# Mutating a nanobody against a Variovorax lysozyme inhibitor

The target is a lysozyme inhibitor from Variovorax: MQKAWLKALGPRETDRWLVRREGPAPEPQWVTVDGTRYLLHAFCKPHDCHDNNAIALYDQGSGGIYGLVQRDGRNKLVGAPPPALAPQLERLWREQWRQKN

The starting nanobody, numbered sequentially along its chain: EVQLVESGGGLVQAGGSLRLFCAASGFTVSNYAVAWLRQAPGKRREWVALIGSVGLLYYADSVKDRFTISRDNAKNTVSLQMNSLKPEDTAIYFCARESPGYKLLWGQGTQVTVSS

Modelled complex:
Amino acid sequence: MQKAWLKALGPRETDRWLVRREGPAPEPQWVTVDGTRYLLHAFCKPHDCHDNNAIALYDQGSGGIYGLVQRDGRNKLVGAPPPALAPQLERLWREQWRQKN
Amino acid sequence: EVQLVESGGGLVQAGGSLRLFCAASGFTVSNYAVAWLRQAPGKRREWVALIGSVGLLYYADSVKDRFTISRDNAKNTVSLQMNSLKPEDTAIYFCARESPGYKLLWGQGTQVTVSS
């Protein structure tokens, strides 16, 4: 999973909270999106989680990983997800990092 | 109660422009990812563009640099500016919002026809 995550982030990514996933992280959860089962990981930058956070969907079958990273309040897709996954990544991200209820 | 209504479709010559509008009711458009998809006769529905709640943007390669998705929070609308139109852009264009259960909420669609 970590090697796939580094590939999804790209070779220029140097922010340690992203690269090493060292910040606060809830327990990973299984989710099924359009018939594919993923392991959902979430984590954020220590002391700055509101505007610096991430989710990642890991497909154990393919070894692929797709994510949505917020950095300094700006969201970006990582791992070249299929277009149909993009709105679901946005929804899962919002549920993780913006929904209190 | 939740509705999406597309408008702005029509007939245009190749090289022309159109602007599509998606009017939302029953929800605040800025709180959701909203997308444009299209379906040509005999073809499957394809993703065109997406605008997320906090600045996420996606465009299909076939429309990149020609189409622009945008949101007007005061009017609770999402729009699609389509420039340099080609006959292969002819399709029914749908506005869609993400929803629970991995489904999309769809509008009725608006026809765009690009003549050569």
């Amino acid at each position: 999973m970590q090697k796939a995550w580094l590939k999804a982030l790209g070779p220029r990514e140097t922010d340690r909270w992203l690269v090493r996933r060292e910040g606060p992280a809830p327990e990973p959860q299984w989710v099924t999106v359009d018939g594919t089962r993923y392991l959902l990981h979430a984590f954020c930058k220590p002391h700055d989680c509101h505007d610096n956070n991430a989710i990642a969907l890991y497909d154990q079958g393919s070894g692929g990983i797709y994510g949505l990273v917020q950095r300094d309040g700006r969201n970006k897709l990582v791992g070249a997800p299929p277009p149909a996954l993009a709105p679901q990544l946005e929804r899962l991200w919002r549920e993780q990092w913006r929904q209190k209820n | 109660e939740v509705q999406l209504v597309e408008s702005g479709g029509g007939l245009v010559q190749a090289g022309g422009s159109l602007r599509l509008f998606c009017a939302a009711s029953g929800f605040t458009v800025s709180n959701y990812a909203v997308a444009w998809l299209r379906q040509a006769p005999g073809k499957r529905r394809e993703w065109v563009a997406l605008i997320g709640s906090v600045g996420l943007l996606y465009y299909a390669d076939s429309v990149k640099d020609r189409f622009t998705i945008s949101r007007d929070n005061a009017k609770n609308t999402v729009s699609l500016q389509m420039n340099s139109l080609k006959p292969e852009d002819t399709a029914i264009y749908f506005c869609a919002r993400e929803s629970p259960g991995y489904k999309l909420l769809w509008g009725q669609g608006t026809q765009v026809t690009v003549s050569s």

All structures and effects here come from computed predictions, not measurements.

## Step 1

Binder L56 in CDR2 rests against the target's K76 and L77, while P100 in CDR3 has no stable partner. What do L56V and P100E do?

Result: The predicted effect is positive, and this becomes the parent sequence. V56 meets target L68, L77 and E90, and the backbones of binder residues 54 and 56 gain hydrogen bonds to E90. E100 finds no lasting contact, so a closer CDR2 fit is the likelier explanation.

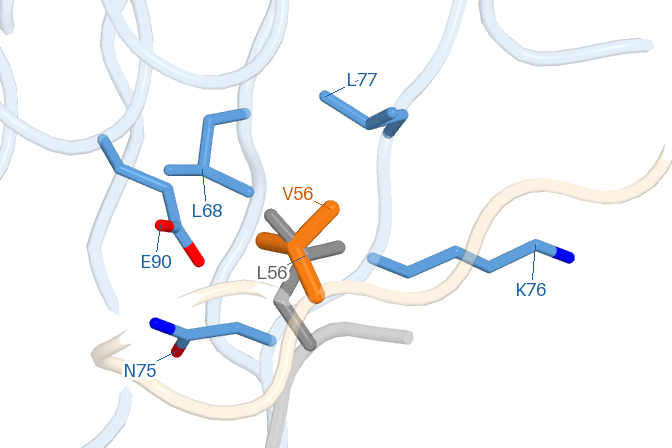
L56V near target L68, K76, L77 and E90, with the old side chain gray, the new one orange and the target blue. Only one of the repeated predictions is pictured each time, with dashes for its possible hydrogen bonds; the text counts only contacts that most of the models share.

## Step 2

Binder G52 grazes target E90, V54 and V56 hydrogen-bond to it, and E98 touches target P87. How do G52H, V54K, V56G and E98F fare?

Result: They underperform badly in silico, yielding no reliable complex. Removing two nonpolar valines may contribute, but no mutation can be singled out.

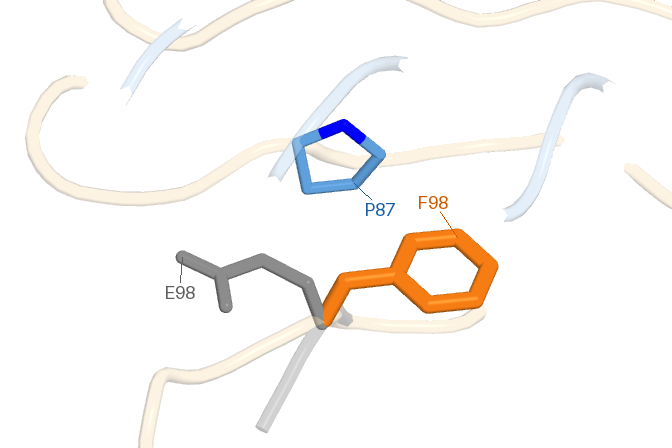
E98F overlaid on the parent pose, beside target P87.

## Step 3

Binder G55 skims target N75 and E90, and V56 contacts L68, L77 and E90. What follows from G55L with V56L?

Result: Predicted binding is weaker. L55 reaches target N75, but L56 has no stable contact and binder V54 loses target E90 and W93. Together with step 1, this suggests that compact valine seats the loop better than leucine.

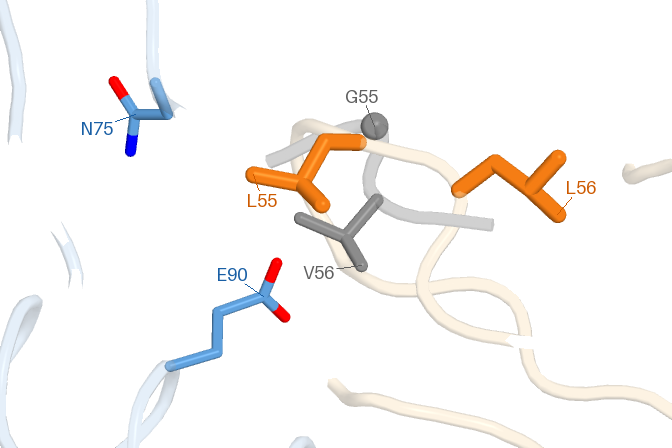
V56L and G55L near target N75 and E90, with the old binder overlaid on the new pose.

## Step 4

Binder G55 lies near target N75, L57 has no regular partner, Y58 touches P83, and Y102 meets V33, D34 and Q88. What about G55L, L57I, Y58R and Y102S?

Result: The predicted effect is strongly negative, with no dependable placement of the binder. Losing two aromatic contacts is one possible cause.

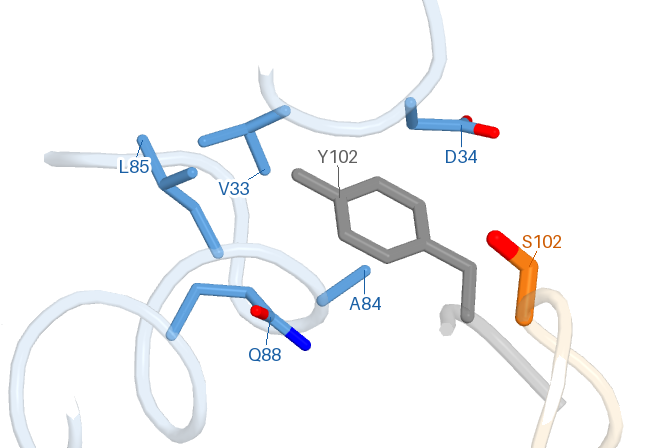
Y102S overlaid on the parent pose, near target V33, D34 and Q88.

## Step 5

Binder Y102 sits against target V33, D34 and Q88. How does Y102R alone compare?

Result: It outperforms the parent sequence in silico and replaces it. R102 forms a salt bridge with target D34, and the binder's G55 backbone gains a hydrogen bond to E90. Pairing opposite charges plausibly outweighs the lost ring contacts.

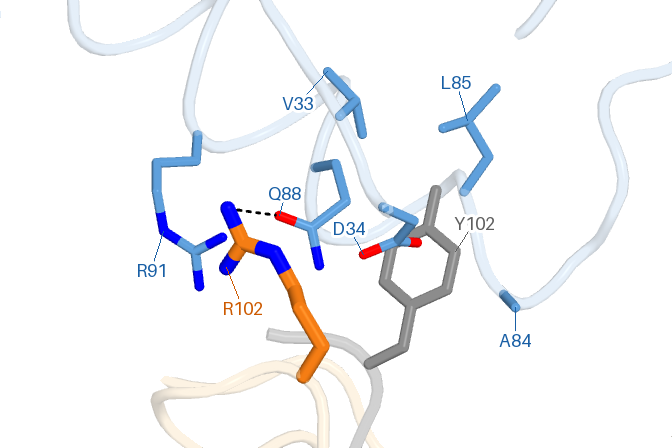
Y102R near target V33, D34 and Q88.

## Step 6

Binder G52 only brushes target E90. What happens with G52V?

Result: The mutation is predicted to be very harmful, and no credible pose emerges. Valine branches right beside the backbone, which may crowd this spot or distort the loop.

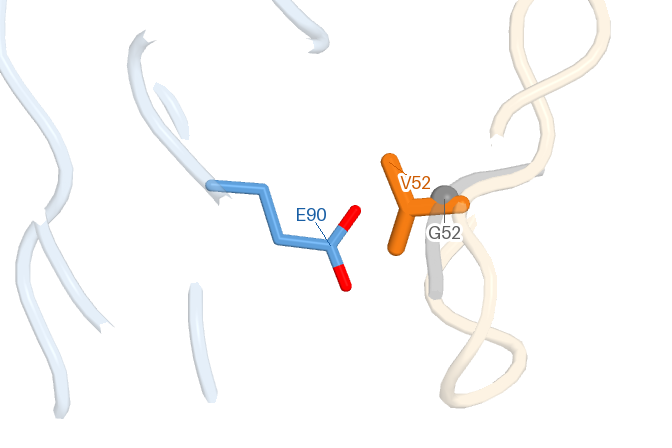
G52V beside target E90.

## Step 7

Binder G52 borders target E90, and R102 pairs with D34. What do G52Y and R102S bring?

Result: Predicted binding is much weaker, and the pose is uncertain. Serine cannot keep the salt bridge and tyrosine may be too bulky, so either could be responsible.

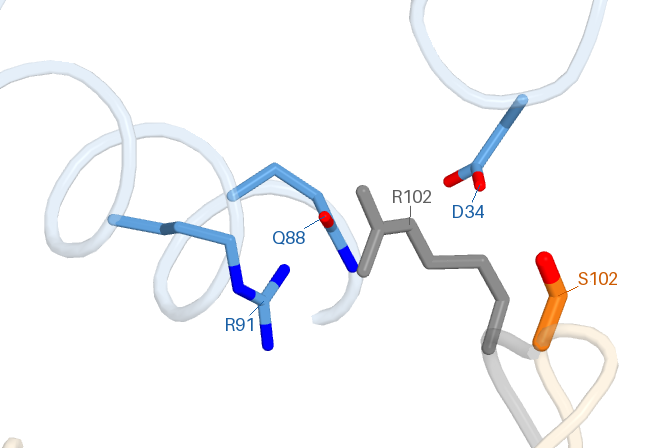
R102S overlaid on the parent pose, near target D34, Q88 and R91.

## Step 8

Binder S53 in CDR2 hydrogen-bonds to target E90 and R94. How does S53N, another polar residue, perform?

Result: It underperforms sharply in silico, with no trustworthy complex. These bonds probably depend on the short reach of serine's hydroxyl, which a longer amide cannot copy.

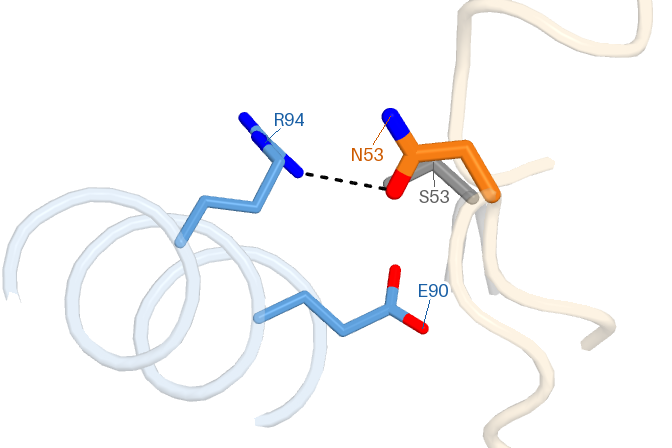
S53N near target E90 and R94.

## Step 9

Binder G52 grazes target E90, V54 meets N75, E90 and W93, E98 touches P87, and R102 pairs with D34. What comes of G52L, V54L, E98D and R102K?

Result: The set is predicted to be helpful and is carried forward. L52 lies against target A86, P87 and E90, L54 adds R94, and D98 hydrogen-bonds to Q88, while K102 lets go of D34. The added contacts may compensate for that loss. Position 52 can evidently hold leucine in this company, perhaps because it branches farther out than valine.

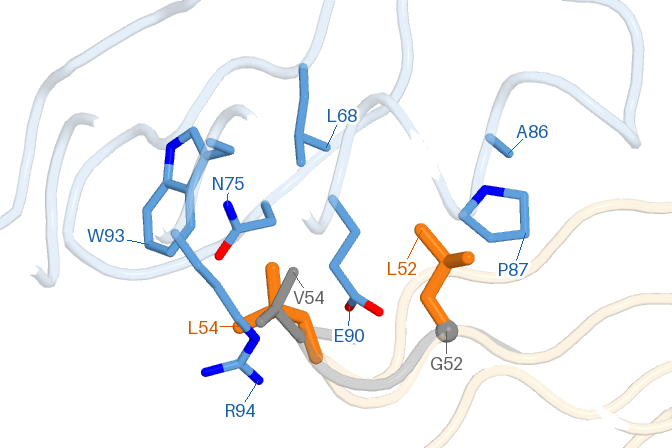
V54L and G52L near target A86, P87, E90, W93 and R94.

## Step 10

Binder L50 touches target P87 and Y58 touches P83, while E100 and G101 skim Q88. What is the effect of L50T, Y58D, E100W and G101S?

Result: Predicted binding is far weaker, without a convincing pose. Polar replacements may suit the two nonpolar prolines poorly, though the CDR3 mutations could also matter.

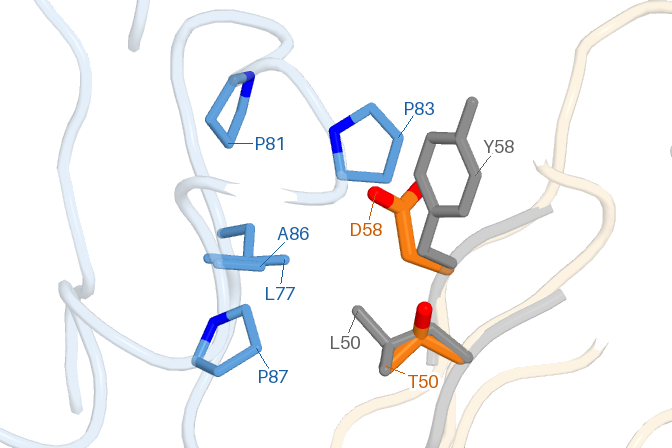
Y58D and L50T overlaid on the parent pose, near target P83, A86 and P87.

## Step 11

Binder A33 in CDR1 rests on target P87, and L54 contacts N75, E90, W93 and R94. How do A33N and L54Y fare?

Result: The predicted effect is heavily negative, and the binder cannot be placed reliably. Both mutations add size and polarity at nonpolar side chains that may already fit snugly.

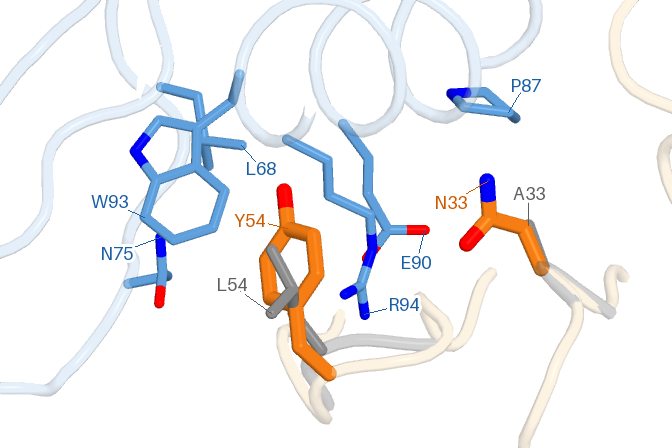
L54Y and A33N overlaid on the parent pose, near target P87, E90 and W93.

## Step 12

Binder L54 lies among target N75, E90, W93 and R94. What does the reversal L54V do?

Result: It is predicted to be harmless but no improvement, so leucine stays. V54 keeps every partner except target R94, suggesting that either aliphatic residue is adequate.

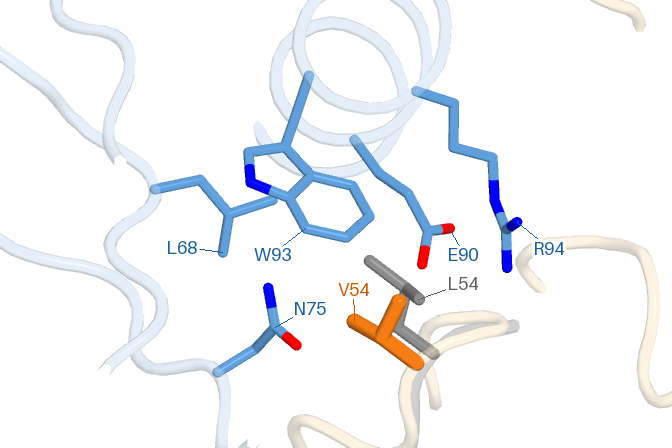
L54V near target N75, E90, W93 and R94.

## Step 13

Binder L52 contacts target A86, P87 and E90, while D98 touches P87 and hydrogen-bonds to Q88. What about L52G with D98V?

Result: Predicted binding is stronger, giving a new parent sequence. V98 keeps target P87, binder L50 shifts onto P83 and A86, and the L54 backbone bonds to N75. Glycine may let CDR2 settle, and valine may suit the proline better than a charge does, but the two effects cannot be separated.

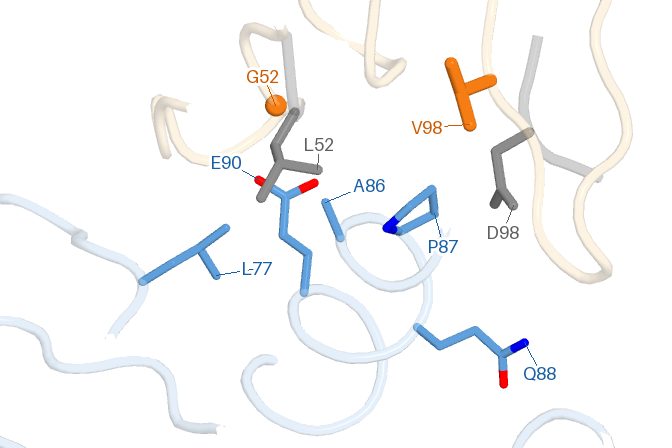
L52G and D98V near target A86, P87, Q88 and E90.

## Step 14

Binder G52 just reaches target E90, and S99 just reaches P87. What follows from G52D and S99Q?

Result: The pair underperforms severely in silico, leaving the pose unresolved. Repulsion between the new aspartate and target E90 is a plausible cause.

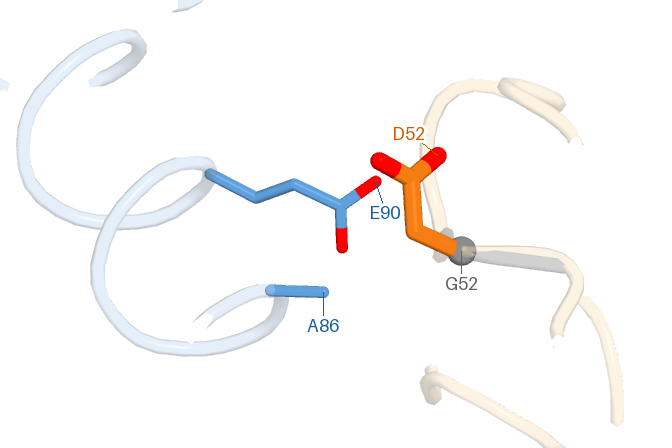
G52D overlaid on the parent pose, near target A86 and E90.

## Step 15

Binder S53 and L54 engage target E90 and R94, G55 skims N75, and E100 now forms a salt bridge with R91. How do S53D, L54H, G55Q and E100D perform?

Result: They are predicted to be very harmful, and no firm pose is found. Losing serine may be enough, as in step 8, and the shorter D100 might also miss target R91.

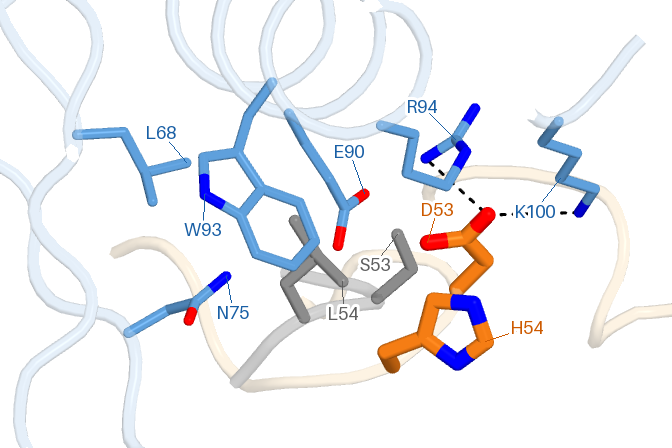
L54H and S53D near target N75, E90, W93 and R94.

## Step 16

Binder L54 nestles against target N75, E90, W93 and R94. What does L54Q change?

Result: The predicted effect is negative. Q54 keeps the backbone hydrogen bonds but no longer packs against target N75 or R94, and binder S53 loses its bond to R94. A polar amide probably suits the pocket beside W93 less well than leucine or valine.

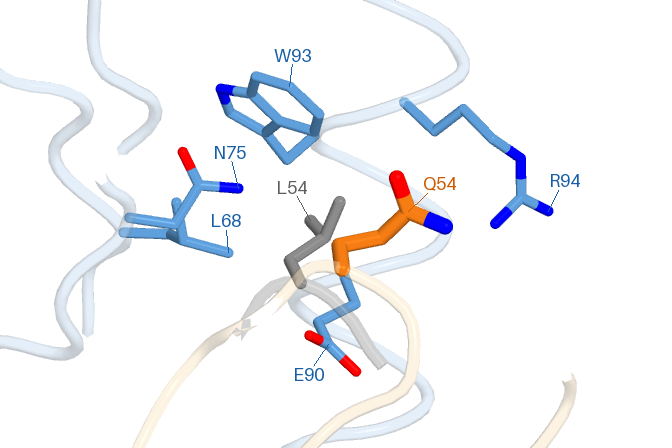
L54Q near target N75, E90, W93 and R94.

## Step 17

Binder S53 bonds to target E90 and R94, and L57 brushes L77. What happens with S53E and L57P?

Result: Predicted binding is much weaker, with no reliable arrangement. Glutamate could repel target E90, and proline could disrupt the backbone next to binder V56.

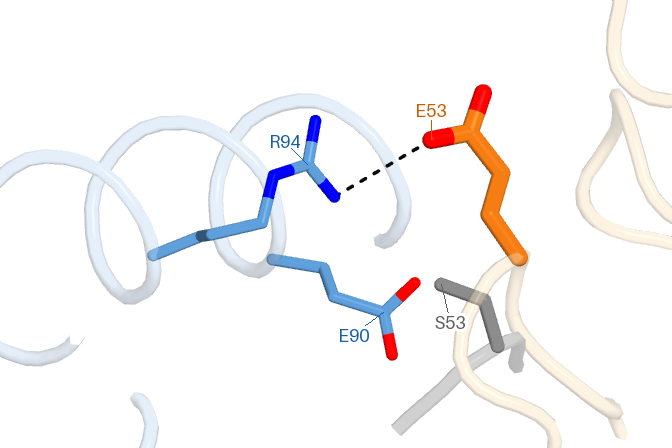
S53E near target E90 and R94.

## Step 18

Binder L50 and Y58 share target P83, G52 borders E90, and L54 touches W93. What do L50M, G52N, L54F and Y58T produce?

Result: The variant falls far below the parent sequence in silico and lacks a credible pose. Extra bulk at 52 and 54 may crowd CDR2, but the cause is unresolved.

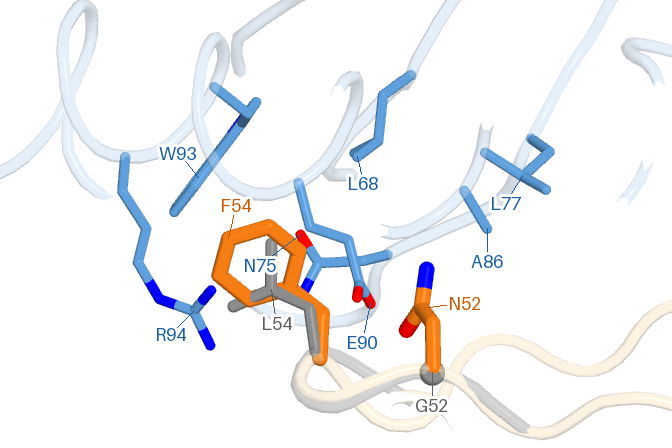
L54F and G52N overlaid on the parent pose, near target A86, E90 and W93.

## Step 19

Binder G55 makes glancing contact with target N75 and E90. How does G55M compare?

Result: The predicted effect is neutral, and glycine is kept. M55 hardly engages the target either, so its side chain probably points away.

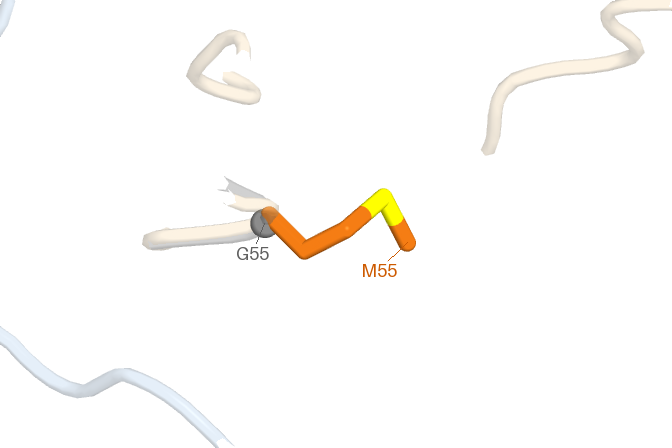
G55M in the binder, with no target residue close enough to draw.

## What the predictions favor

The best design comes from step 13. It carries V54L, L56V, E98V, P100E and Y102K, and far outperforms the start in silico, with a confidently modelled interface.

Its sequence is: EVQLVESGGGLVQAGGSLRLFCAASGFTVSNYAVAWLRQAPGKRREWVALIGSLGVLYYADSVKDRFTISRDNAKNTVSLQMNSLKPEDTAIYFCARVSEGKKLLWGQGTQVTVSS

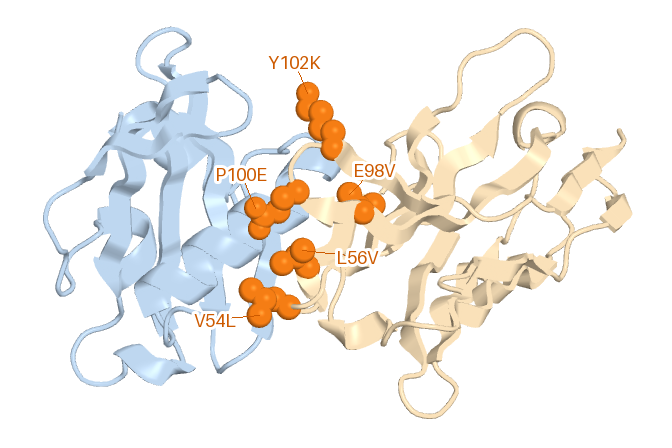
The final complex, with the target pale blue, the binder pale orange and side chains that differ from the start as orange spheres.

The predictions favor a binder that covers the target's helical face from P83 to R94 and the neighboring strand at N75 to L77. CDR2 carries much of the interface: serine at 53 to bond with target E90 and R94, leucine or valine at 54 beside W93, and valine at 56 against L68 and L77. Glycine is the safest choice at 52, while 55 also accepts methionine.

Binder A33, W47, L50, Y58 and V98 supply nonpolar surface for the target's P83, A84, A86 and P87. Binder E100 pairs with target R91. Arginine at 102 helps earlier by reaching target D34, but the best design does without that bridge.

The clearest mutations to avoid are valine at 52, asparagine at 53 and glutamine at 54, each predicted to be harmful alone. Acidic residues facing target E90, aromatic rings at 52 or 54, and replacing Y58 also look unfavorable, although they appear only alongside other mutations.